# Minibinder design against an FHA domain-containing protein

The target is an FHA domain-containing protein from Plectus sambesii.

Target sequence: MLRRYTPFGLETLNLSAKVTTIGSSNCDLTIESDSLEPQHAVIEYNPVSRSFWMKDLGTSSGTIVNGQPLYGTMELKQGDQIKFGYGPEYIFEVAAQPLRDASASRRTLPPTASRLPSMNE

Starting binder sequence: SPADELTPRGLRRFLELMRARAEFARFIRENMRGTGPAAVAALSPENRERYHNYEMFLRQTAGEFEYLRGKVLRALA

The predicted pose of the binder on its target:
Amino acid sequence: MLRRYTPFGLETLNLSAKVTTIGSSNCDLTIESDSLEPQHAVIEYNPVSRSFWMKDLGTSSGTIVNGQPLYGTMELKQGDQIKFGYGPEYIFEVAAQPLRDASASRRTLPPTASRLPSMNE
Amino acid sequence: SPADELTPRGLRRFLELMRARAEFARFIRENMRGTGPAAVAALSPENRERYHNYEMFLRQTAGEFEYLRGKVLRALA
């Protein structure tokens, strides 16, 4: 699954057990961003390896995984940070382990609290 | 090129991201003295979670925000 933060908490986008298309229109996961192409990326589940594999569909804005441009097909691993074009960042997670859902309301600051984006303030 | 143009969807998204930044600034003014680790630790558990959600959202949308801001500035030129 793909997850992203909102001001009100984490949101979850479920991946298909076969093929999930990602883009700005007419996709299984439609992301509202001008920087995404209508057909931007594909995530496929491989039942033999029991893993998800992602590829960029030759977009001009590209796809970045963990700060590196995606070339070819890549296996997604727990915690991978994914950005489609210049859209928001998503986190890939293996299903059945909610990262910061119900228990996060009682926990201390997140690990990245010291990296506050002060340039906006 | 068409990729450089600001669309109505792009403008709407930019305004949404601007609003979230303004709401975070208001949250800080109303609930905190500064933004350092000590100020965050002084918040109630509920407000620390709200701070965390705003911080993460702003961080994860920072690239998108700068991209859209660039398109807005070009449209005004």

Binding was never measured; every structure and outcome here is a computed prediction.

## 1. R21S, Q60N, E64Q, Y67S

The first variant changed the binder's Arg21 in helix 1 and Gln60, Glu64 and Tyr67 in helix 3. Their contacts were unknown because the starting design had no reliable pose.

These mutations were predicted to compromise affinity for the target. The variant was no easier to place, leaving no contacts to explain the result, and the starting design remained the incumbent.

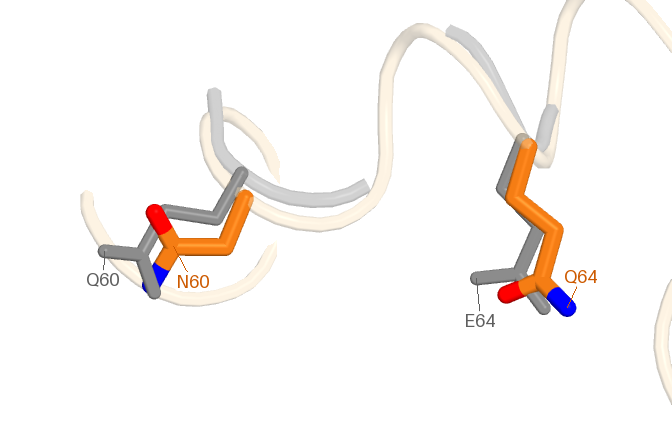
Q60N and E64Q with the old binder laid onto the new pose, old side chains gray and new ones orange; target residues, blue in close-ups, are too distant to appear. The close-ups each come from a single predicted structure, whose polar contacts are dashed; the description keeps to bonds found in a majority of the models.

## 2. F24K, M56V

F24K put a charge in place of an aromatic ring in helix 1, and M56V shortened a side chain in helix 3. Neither position had known contacts.

Predicted binding, given these changes, dropped. The pose remained uncertain, so the cause was unclear, and both were discarded.

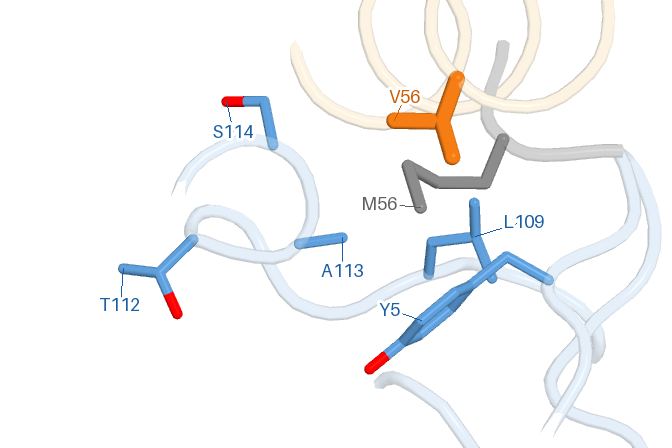
M56V with target Tyr5, Leu109, Thr112, Ala113 and Ser114.

## 3. G63D

Gly63, in helix 3 and without known contacts, became aspartate.

G63D was expected to improve binding, and it gave the new incumbent. A credible pose emerged, with Asp63 lying against target Lys83 and forming a salt bridge to it. The charge pair probably helped anchor the helix, and replacing a flexible glycine may also have steadied it.

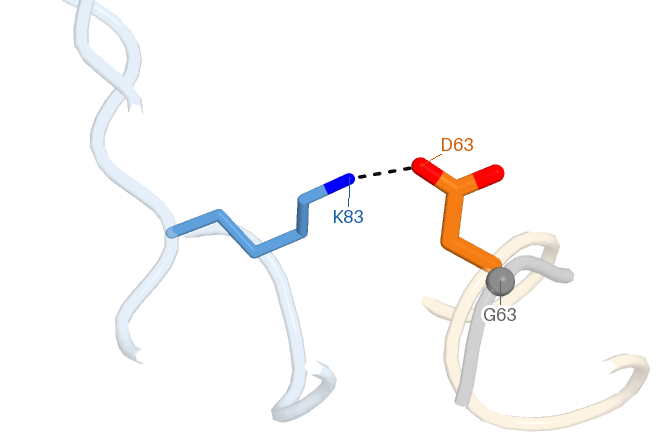
G63D with target Lys83.

## 4. R59L, Q60Y, Y67V

All three changes lay in helix 3. Arg59 had no consistent contact. Gln60 touched target Tyr5 and Glu89 and hydrogen-bonded to the backbone of each, while Tyr67 rested on target Ser35 and Tyr86.

The mutations were predicted to boost affinity, and all were kept. Tyr60 lost the bond to target Tyr5 but kept the one to Glu89, and spread across Tyr5, Gln81, Glu89 and Ile91. Val67 still met target Tyr86, and Leu59 grazed target Arg115.

The pose shifted, bringing binder Leu68 onto target Tyr86 and binder Arg9 onto Ser33, and pairing binder Glu49 with Arg100. Binder His52, Asn53 and Asp63 lost some packing. A broad ring covering the target's strands could explain the gain, though Q60Y was not tested alone.

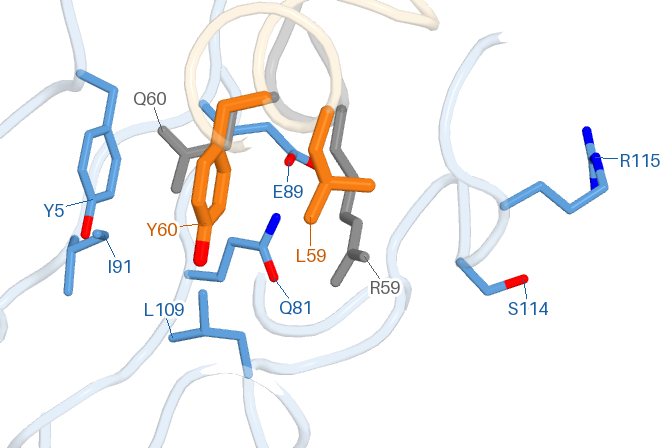
Q60Y and R59L with target Tyr5, Gln81, Glu89, Ile91 and Arg115.

## 5. R21I, E64D

Arg21, which had no steady partner, became isoleucine. Glu64, which lay along target Tyr86, Gly87 and Pro88 and shared a backbone hydrogen bond with Tyr86, became aspartate.

Predicted binding, given this pair, dropped sharply, and the incumbent stayed. No reliable pose remained. Aspartate keeps the charge but may be too short to cover the same surface, and it favors helices less; R21I could also have contributed.

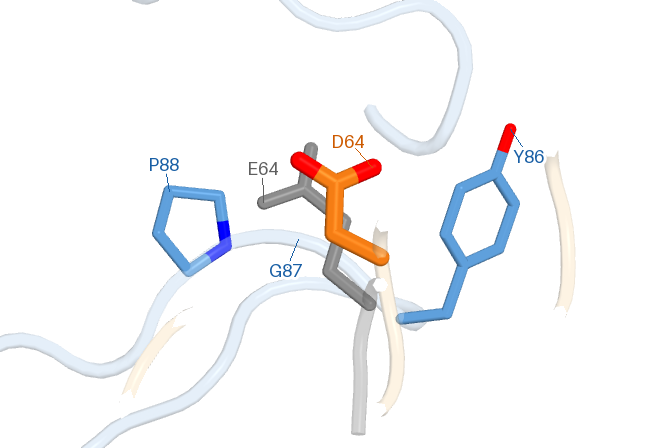
E64D with target Tyr86, Gly87 and Pro88.

## 6. R9E, A25L, L58H

In helix 1, Arg9 touched target Glu32 and Ser33 and formed a salt bridge with Asp34, while Ala25 had no regular contact. Leu58 in helix 3 just reached target Pro117.

These changes were expected to weaken binding greatly and were not kept. The binder could no longer be placed with confidence. Glu9 would put a negative charge beside two acidic target residues, a plausible source of repulsion, though the other changes may share the blame.

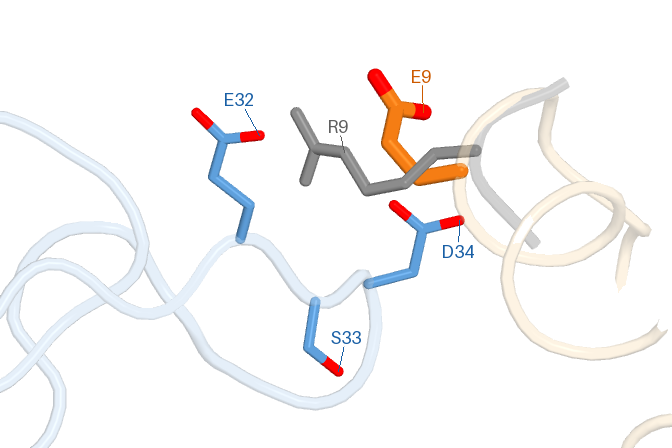
R9E, laid onto the earlier pose, with target Glu32, Ser33 and Asp34.

## 7. R21H, M56R, F57W, F65L

Met56 rested on target Tyr5, and Phe57 covered target Tyr5, Thr6 and Pro7. Arg21 and Phe65 had no stable contact with the target.

The mutations were predicted to compromise affinity severely, leaving the incumbent in place. The pose became uncertain. A larger ring at 57 and a charge at 56 may have disturbed the fit around target Tyr5, but their effects could not be separated from the rest.

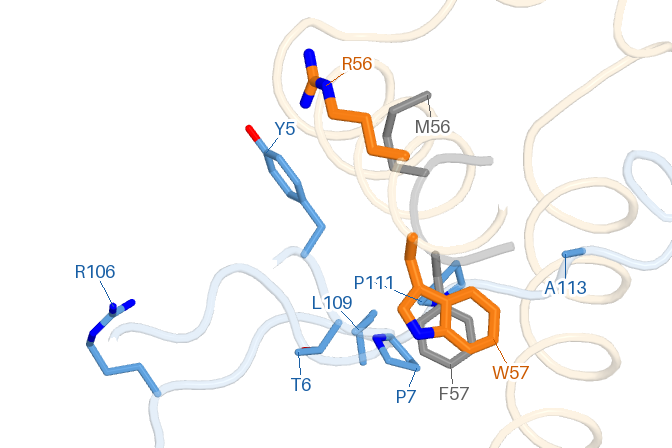
F57W and M56R with target Tyr5, Thr6, Pro7 and Arg106.

## 8. E46A, H52L, M56Q, L58F

Along helix 3, Glu46 had no steady contact, His52 brushed target Tyr5 and Ala102, Met56 lay on Tyr5, and Leu58 grazed Pro117.

Predicted binding, given these changes, rose, and the variant became the incumbent. Gln56 kept target Tyr5, added Arg106 and hydrogen-bonded to the backbone of Arg107. Phe58 settled onto target Pro117, Leu52 lightly touched Arg106, and Ala46 stayed clear. As the pose shifted, binder Asn53 gained hydrogen bonds to the backbone of target Thr6 and Pro7.

Glutamine is close to methionine in length but has an amide that can bond to exposed backbone, and aromatic rings stack well on proline. Either could have helped.

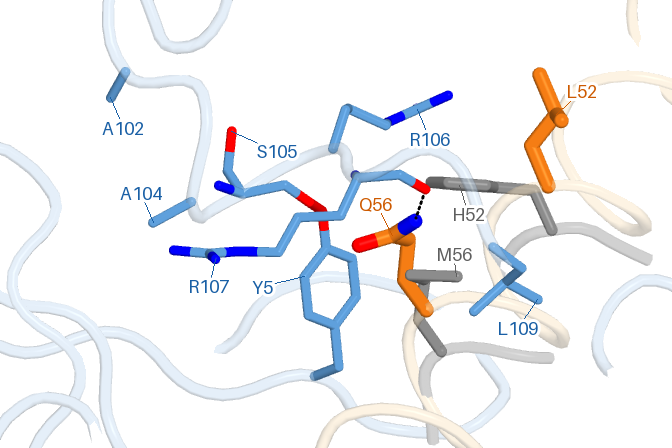
M56Q and H52L with target Tyr5, Ala102, Arg106 and Arg107.

## 9. A20L, R21I, A25K, N53R

In helix 1, Ala20 and Arg21 lightly touched target Pro7 and Ser118, respectively, and Ala25 lay against target Met119. Asn53 touched target Tyr5 and bonded to the backbone of Thr6 and Pro7.

This set was expected to weaken binding greatly and was discarded. No dependable pose was found. Arginine may be too long to reproduce the close hydrogen bonds of Asn53, and the larger residues at 20 and 25 could have added crowding.

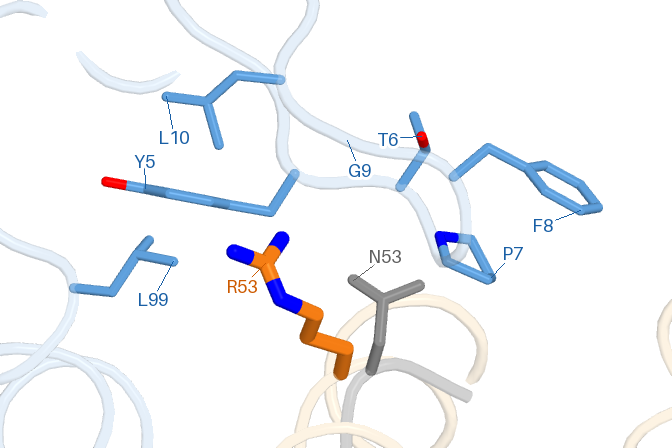
N53R with target Tyr5, Thr6 and Pro7.

## 10. Q56H, L59A, Y60Q, V67Y

Gln56 linked target Tyr5, Arg106 and Arg107, and Leu59 now lay on target Arg107 and Leu109. Tyr60 covered target Tyr5, Gln81, Glu89, Ile91 and Arg107, with a hydrogen bond to Gln81. Val67 touched target Tyr86.

The mutations were predicted to compromise affinity severely, and none was kept. The pose was lost. Gln60 and Tyr67 had both allowed a pose in variant 3, so the cause may lie in the combination, which altered three neighbors of target Arg107 at once.

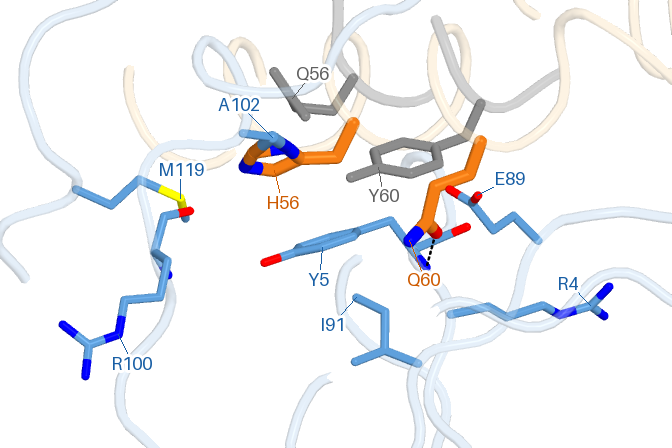
Y60Q and Q56H with target Arg4, Tyr5, Glu89 and Ile91.

## 11. A20F, V67E, K71W

Ala20 sat just within reach of target Pro7. Val67 and Lys71, late in helix 3, both rested on target Tyr86.

Predicted binding, given these changes, dropped steeply, so the incumbent stood. The variant had no trustworthy pose. Phe20 may have lacked room, or a carboxylate and a bulky indole may have spoiled the packing on target Tyr86.

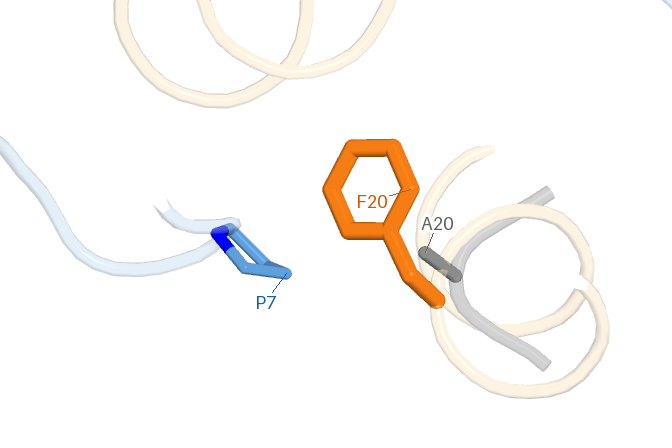
A20F, laid onto the earlier pose, with target Pro7.

## 12. F24H

Phe24 in helix 1, which lay against target Leu116 and Pro117, became histidine.

F24H was expected to weaken binding greatly and was rejected. This change alone left the pose uncertain. Histidine is smaller and more polar, suggesting that this nonpolar patch needs a hydrophobic partner. The loss with F24K in variant 2 fits that reading, though it was not an isolated test.

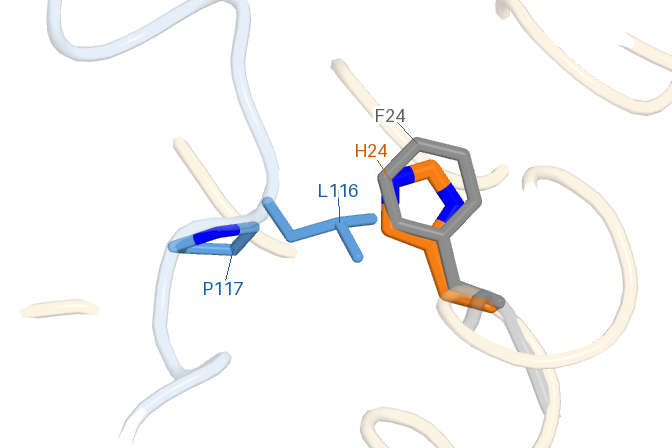
F24H, laid onto the earlier pose, with target Leu116 and Pro117.

## 13. E49D, F57V, D63Y

In helix 3, Glu49 and Asp63 formed salt bridges with target Arg106 and Lys83, respectively. Phe57 covered target Tyr5, Thr6 and Pro7.

The mutations were predicted to compromise affinity severely and were dropped. No convincing pose remained. Tyr63 removed the charge gained in variant 3, Val57 offered less surface, and Asp49 had a shorter reach; any of these could have mattered.

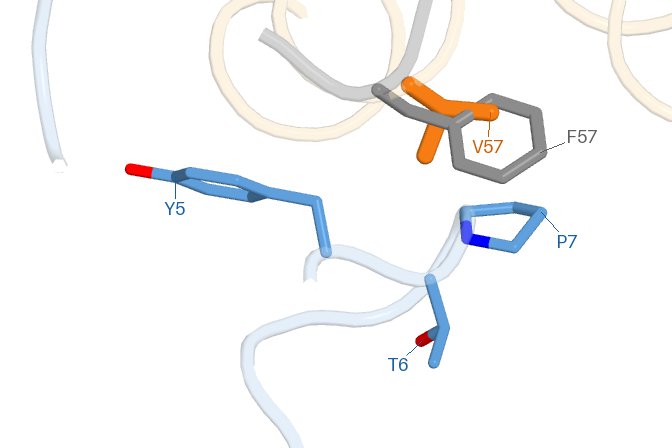
F57V, laid onto the earlier pose, with target Tyr5, Thr6 and Pro7.

## 14. T7F, L52V

Thr7, in the loop before helix 1, touched and hydrogen-bonded to target Asp34. Leu52 made only glancing contact with target Arg106.

Predicted binding, given this pair, dropped sharply, and the incumbent stayed. The binder could not be placed reliably. Phenylalanine has no hydroxyl to offer target Asp34, which may explain the loss, although valine at 52 could also have weakened helix 3.

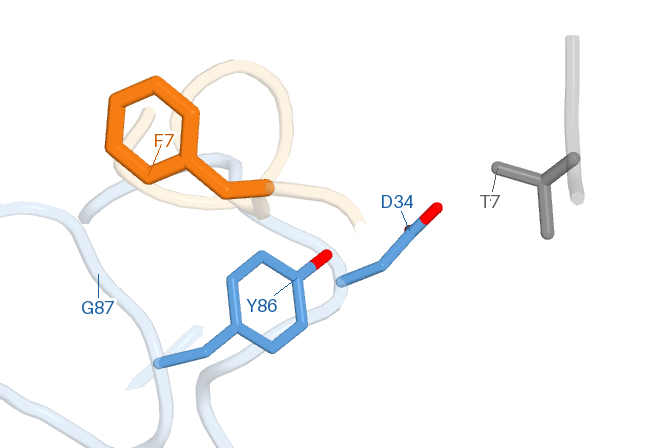
T7F, laid onto the earlier pose, with target Asp34, Tyr86 and Gly87.

## 15. R9I, I28R

Both changes lay in helix 1. Arg9 rested on target Glu32, Ser33 and Asp34, no longer forming a salt bridge, and Ile28 had no steady contact.

The pair was expected to improve binding and gave the new incumbent. Ile9 still touched target Glu32 and Ser33, while binder Lys71 gained a salt bridge with Asp34. Arg28 skimmed target Pro117, Ser118 and Glu121. Position 9 evidently did not need a positive charge, and removing it may have freed target Asp34 for Lys71, though neither change was tested alone.

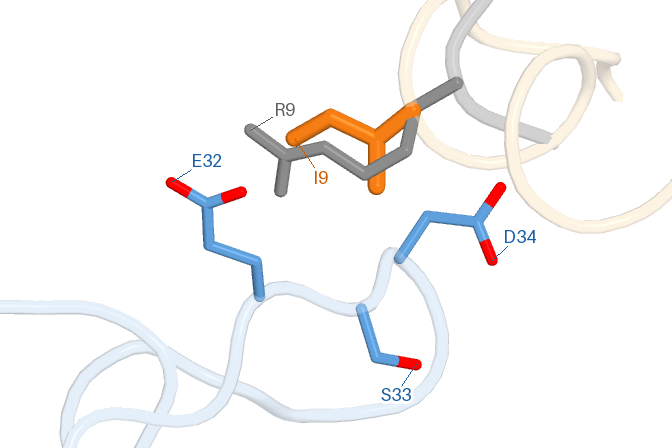
R9I with target Glu32, Ser33 and Asp34.

## 16. R28I, Q56M, Y60Q

These changes restored starting residues. Arg28 brushed the target's C-terminal end, and Gln56 touched target Tyr5 and Arg106 and bonded to the Arg107 backbone. Tyr60 covered target Tyr5, Gln81, Glu89, Ile91 and Arg107 and bonded to the Ser105 backbone.

The mutations were predicted to compromise affinity severely and were not kept. A pose survived, but Ile28 made no steady contact, Met56 touched only target Tyr5 and Leu109, and Gln60 only Tyr5, with a hydrogen bond to its backbone. Binder Glu55 left target Leu109 and binder Leu59 lost its backbone bond to Arg107, although binder Glu49 gained a salt bridge with Arg100. The likely cost was reduced coverage of the target's strands and a looser hold on its Arg106–Leu109 loop.

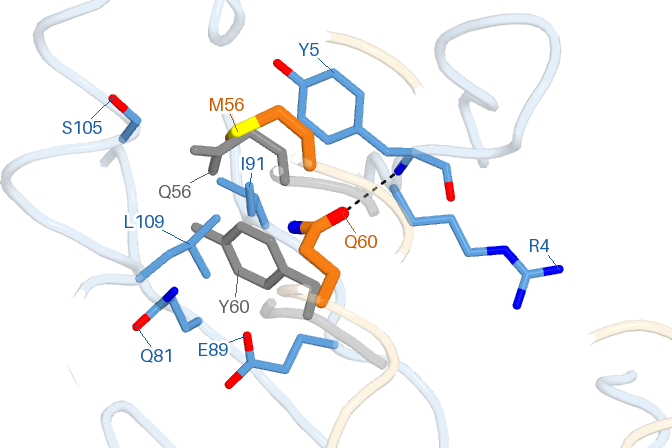
Y60Q and Q56M with target Tyr5, Gln81, Glu89, Ile91, Ser105 and Leu109.

## 17. E5F, E55I, L59A

Glu5, in the binder's opening loop, grazed target Asp34. Glu55 lay on target Leu109 and Leu116. Leu59 touched target Arg107 and Leu109 and hydrogen-bonded to Arg107 through its own backbone.

Predicted binding, given these changes, dropped steeply, and the incumbent stood. Phe5 and Ile55 found no steady partner, and Ala59 met target Pro110 instead. In the shifted pose, binder Asn53 lost its bonds to target Thr6 and Pro7, and binder Asp63 approached the like-charged Glu89. Binder Tyr60 gained a backbone bond to target Glu89 and binder Glu64 reached Pro88, evidently without compensating. Losing the packing around target Leu109 may have let helix 3 slip.

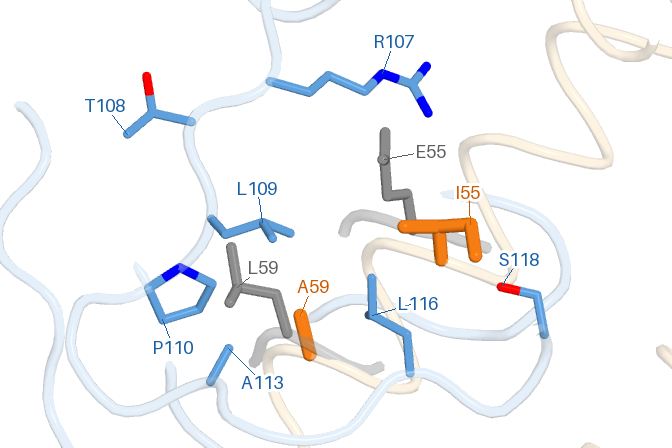
L59A and E55I with target Arg107, Leu109, Pro110 and Leu116.

## 18. N53L, E64D

Asn53 hydrogen-bonded to the backbone of target Thr6 and Pro7, and Glu64 lay along target Tyr86 and Gly87.

The pair was expected to weaken binding greatly and was discarded. No reliable pose remained. Leucine is similar to asparagine in size, but its side chain cannot form hydrogen bonds. E64D had also accompanied the loss in variant 5, so either change could be responsible.

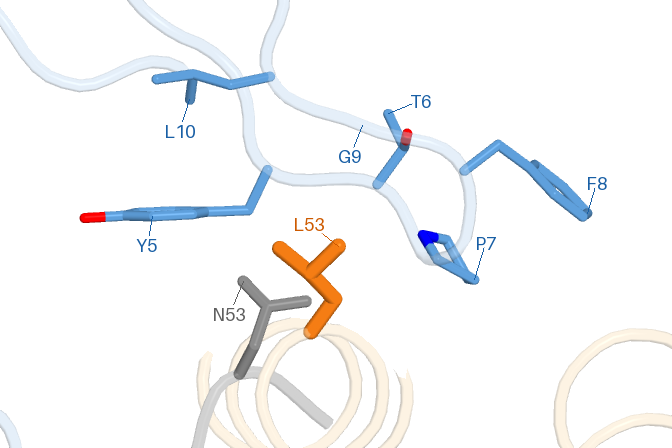
N53L with target Tyr5, Thr6 and Pro7.

## The best design and what the target favors

Variant 15 was the best design, with a confidently modelled interface and far better predicted binding than the start. It carried R9I, I28R, E46A, H52L, M56Q, L58F, R59L, Q60Y, G63D and Y67V.

Final binder sequence: SPADELTPIGLRRFLELMRARAEFARFRRENMRGTGPAAVAALSPANRERYLNYEQFFLYTADEFEVLRGKVLRALA

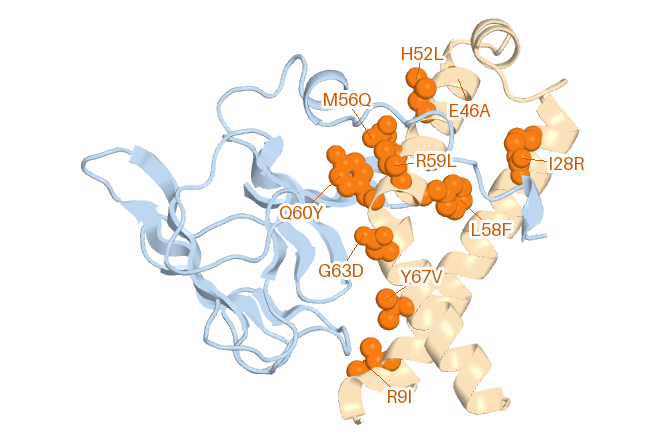
The final complex, target pale blue and binder pale orange, with side chains that differ from the start as orange spheres.

The clearest preferences in the predictions, each from a single change, were for aspartate at binder position 63, opposite target Lys83, and phenylalanine at 24, against target Leu116 and Pro117.

The remaining preferences were inferred from contacts and combined changes. Helix 3 carried most of the interface. The predictions favored aromatic rings there: Phe57 on target Tyr5 to Pro7, Phe58 on Leu116 and Pro117, and Tyr60 across Tyr5, Gln81, Glu89 and Ile91. They favored the amides Asn53 and Gln56 for bonding to target backbone, and the reach of Glu55 and Leu59 around target Leu109. Binder Glu64, Val67 and Leu68 surrounded target Tyr86. At the edges, binder Glu49 paired with target Arg106, Arg12 with Glu32, and Thr7 and Lys71 with Asp34.

The predictions argued most directly against histidine at binder position 24. More tentatively, they disfavored an acid at 9, bulk at 7 or 20, replacing Asn53, resizing Phe57, and shortening the side chains at 59, 60 or 64.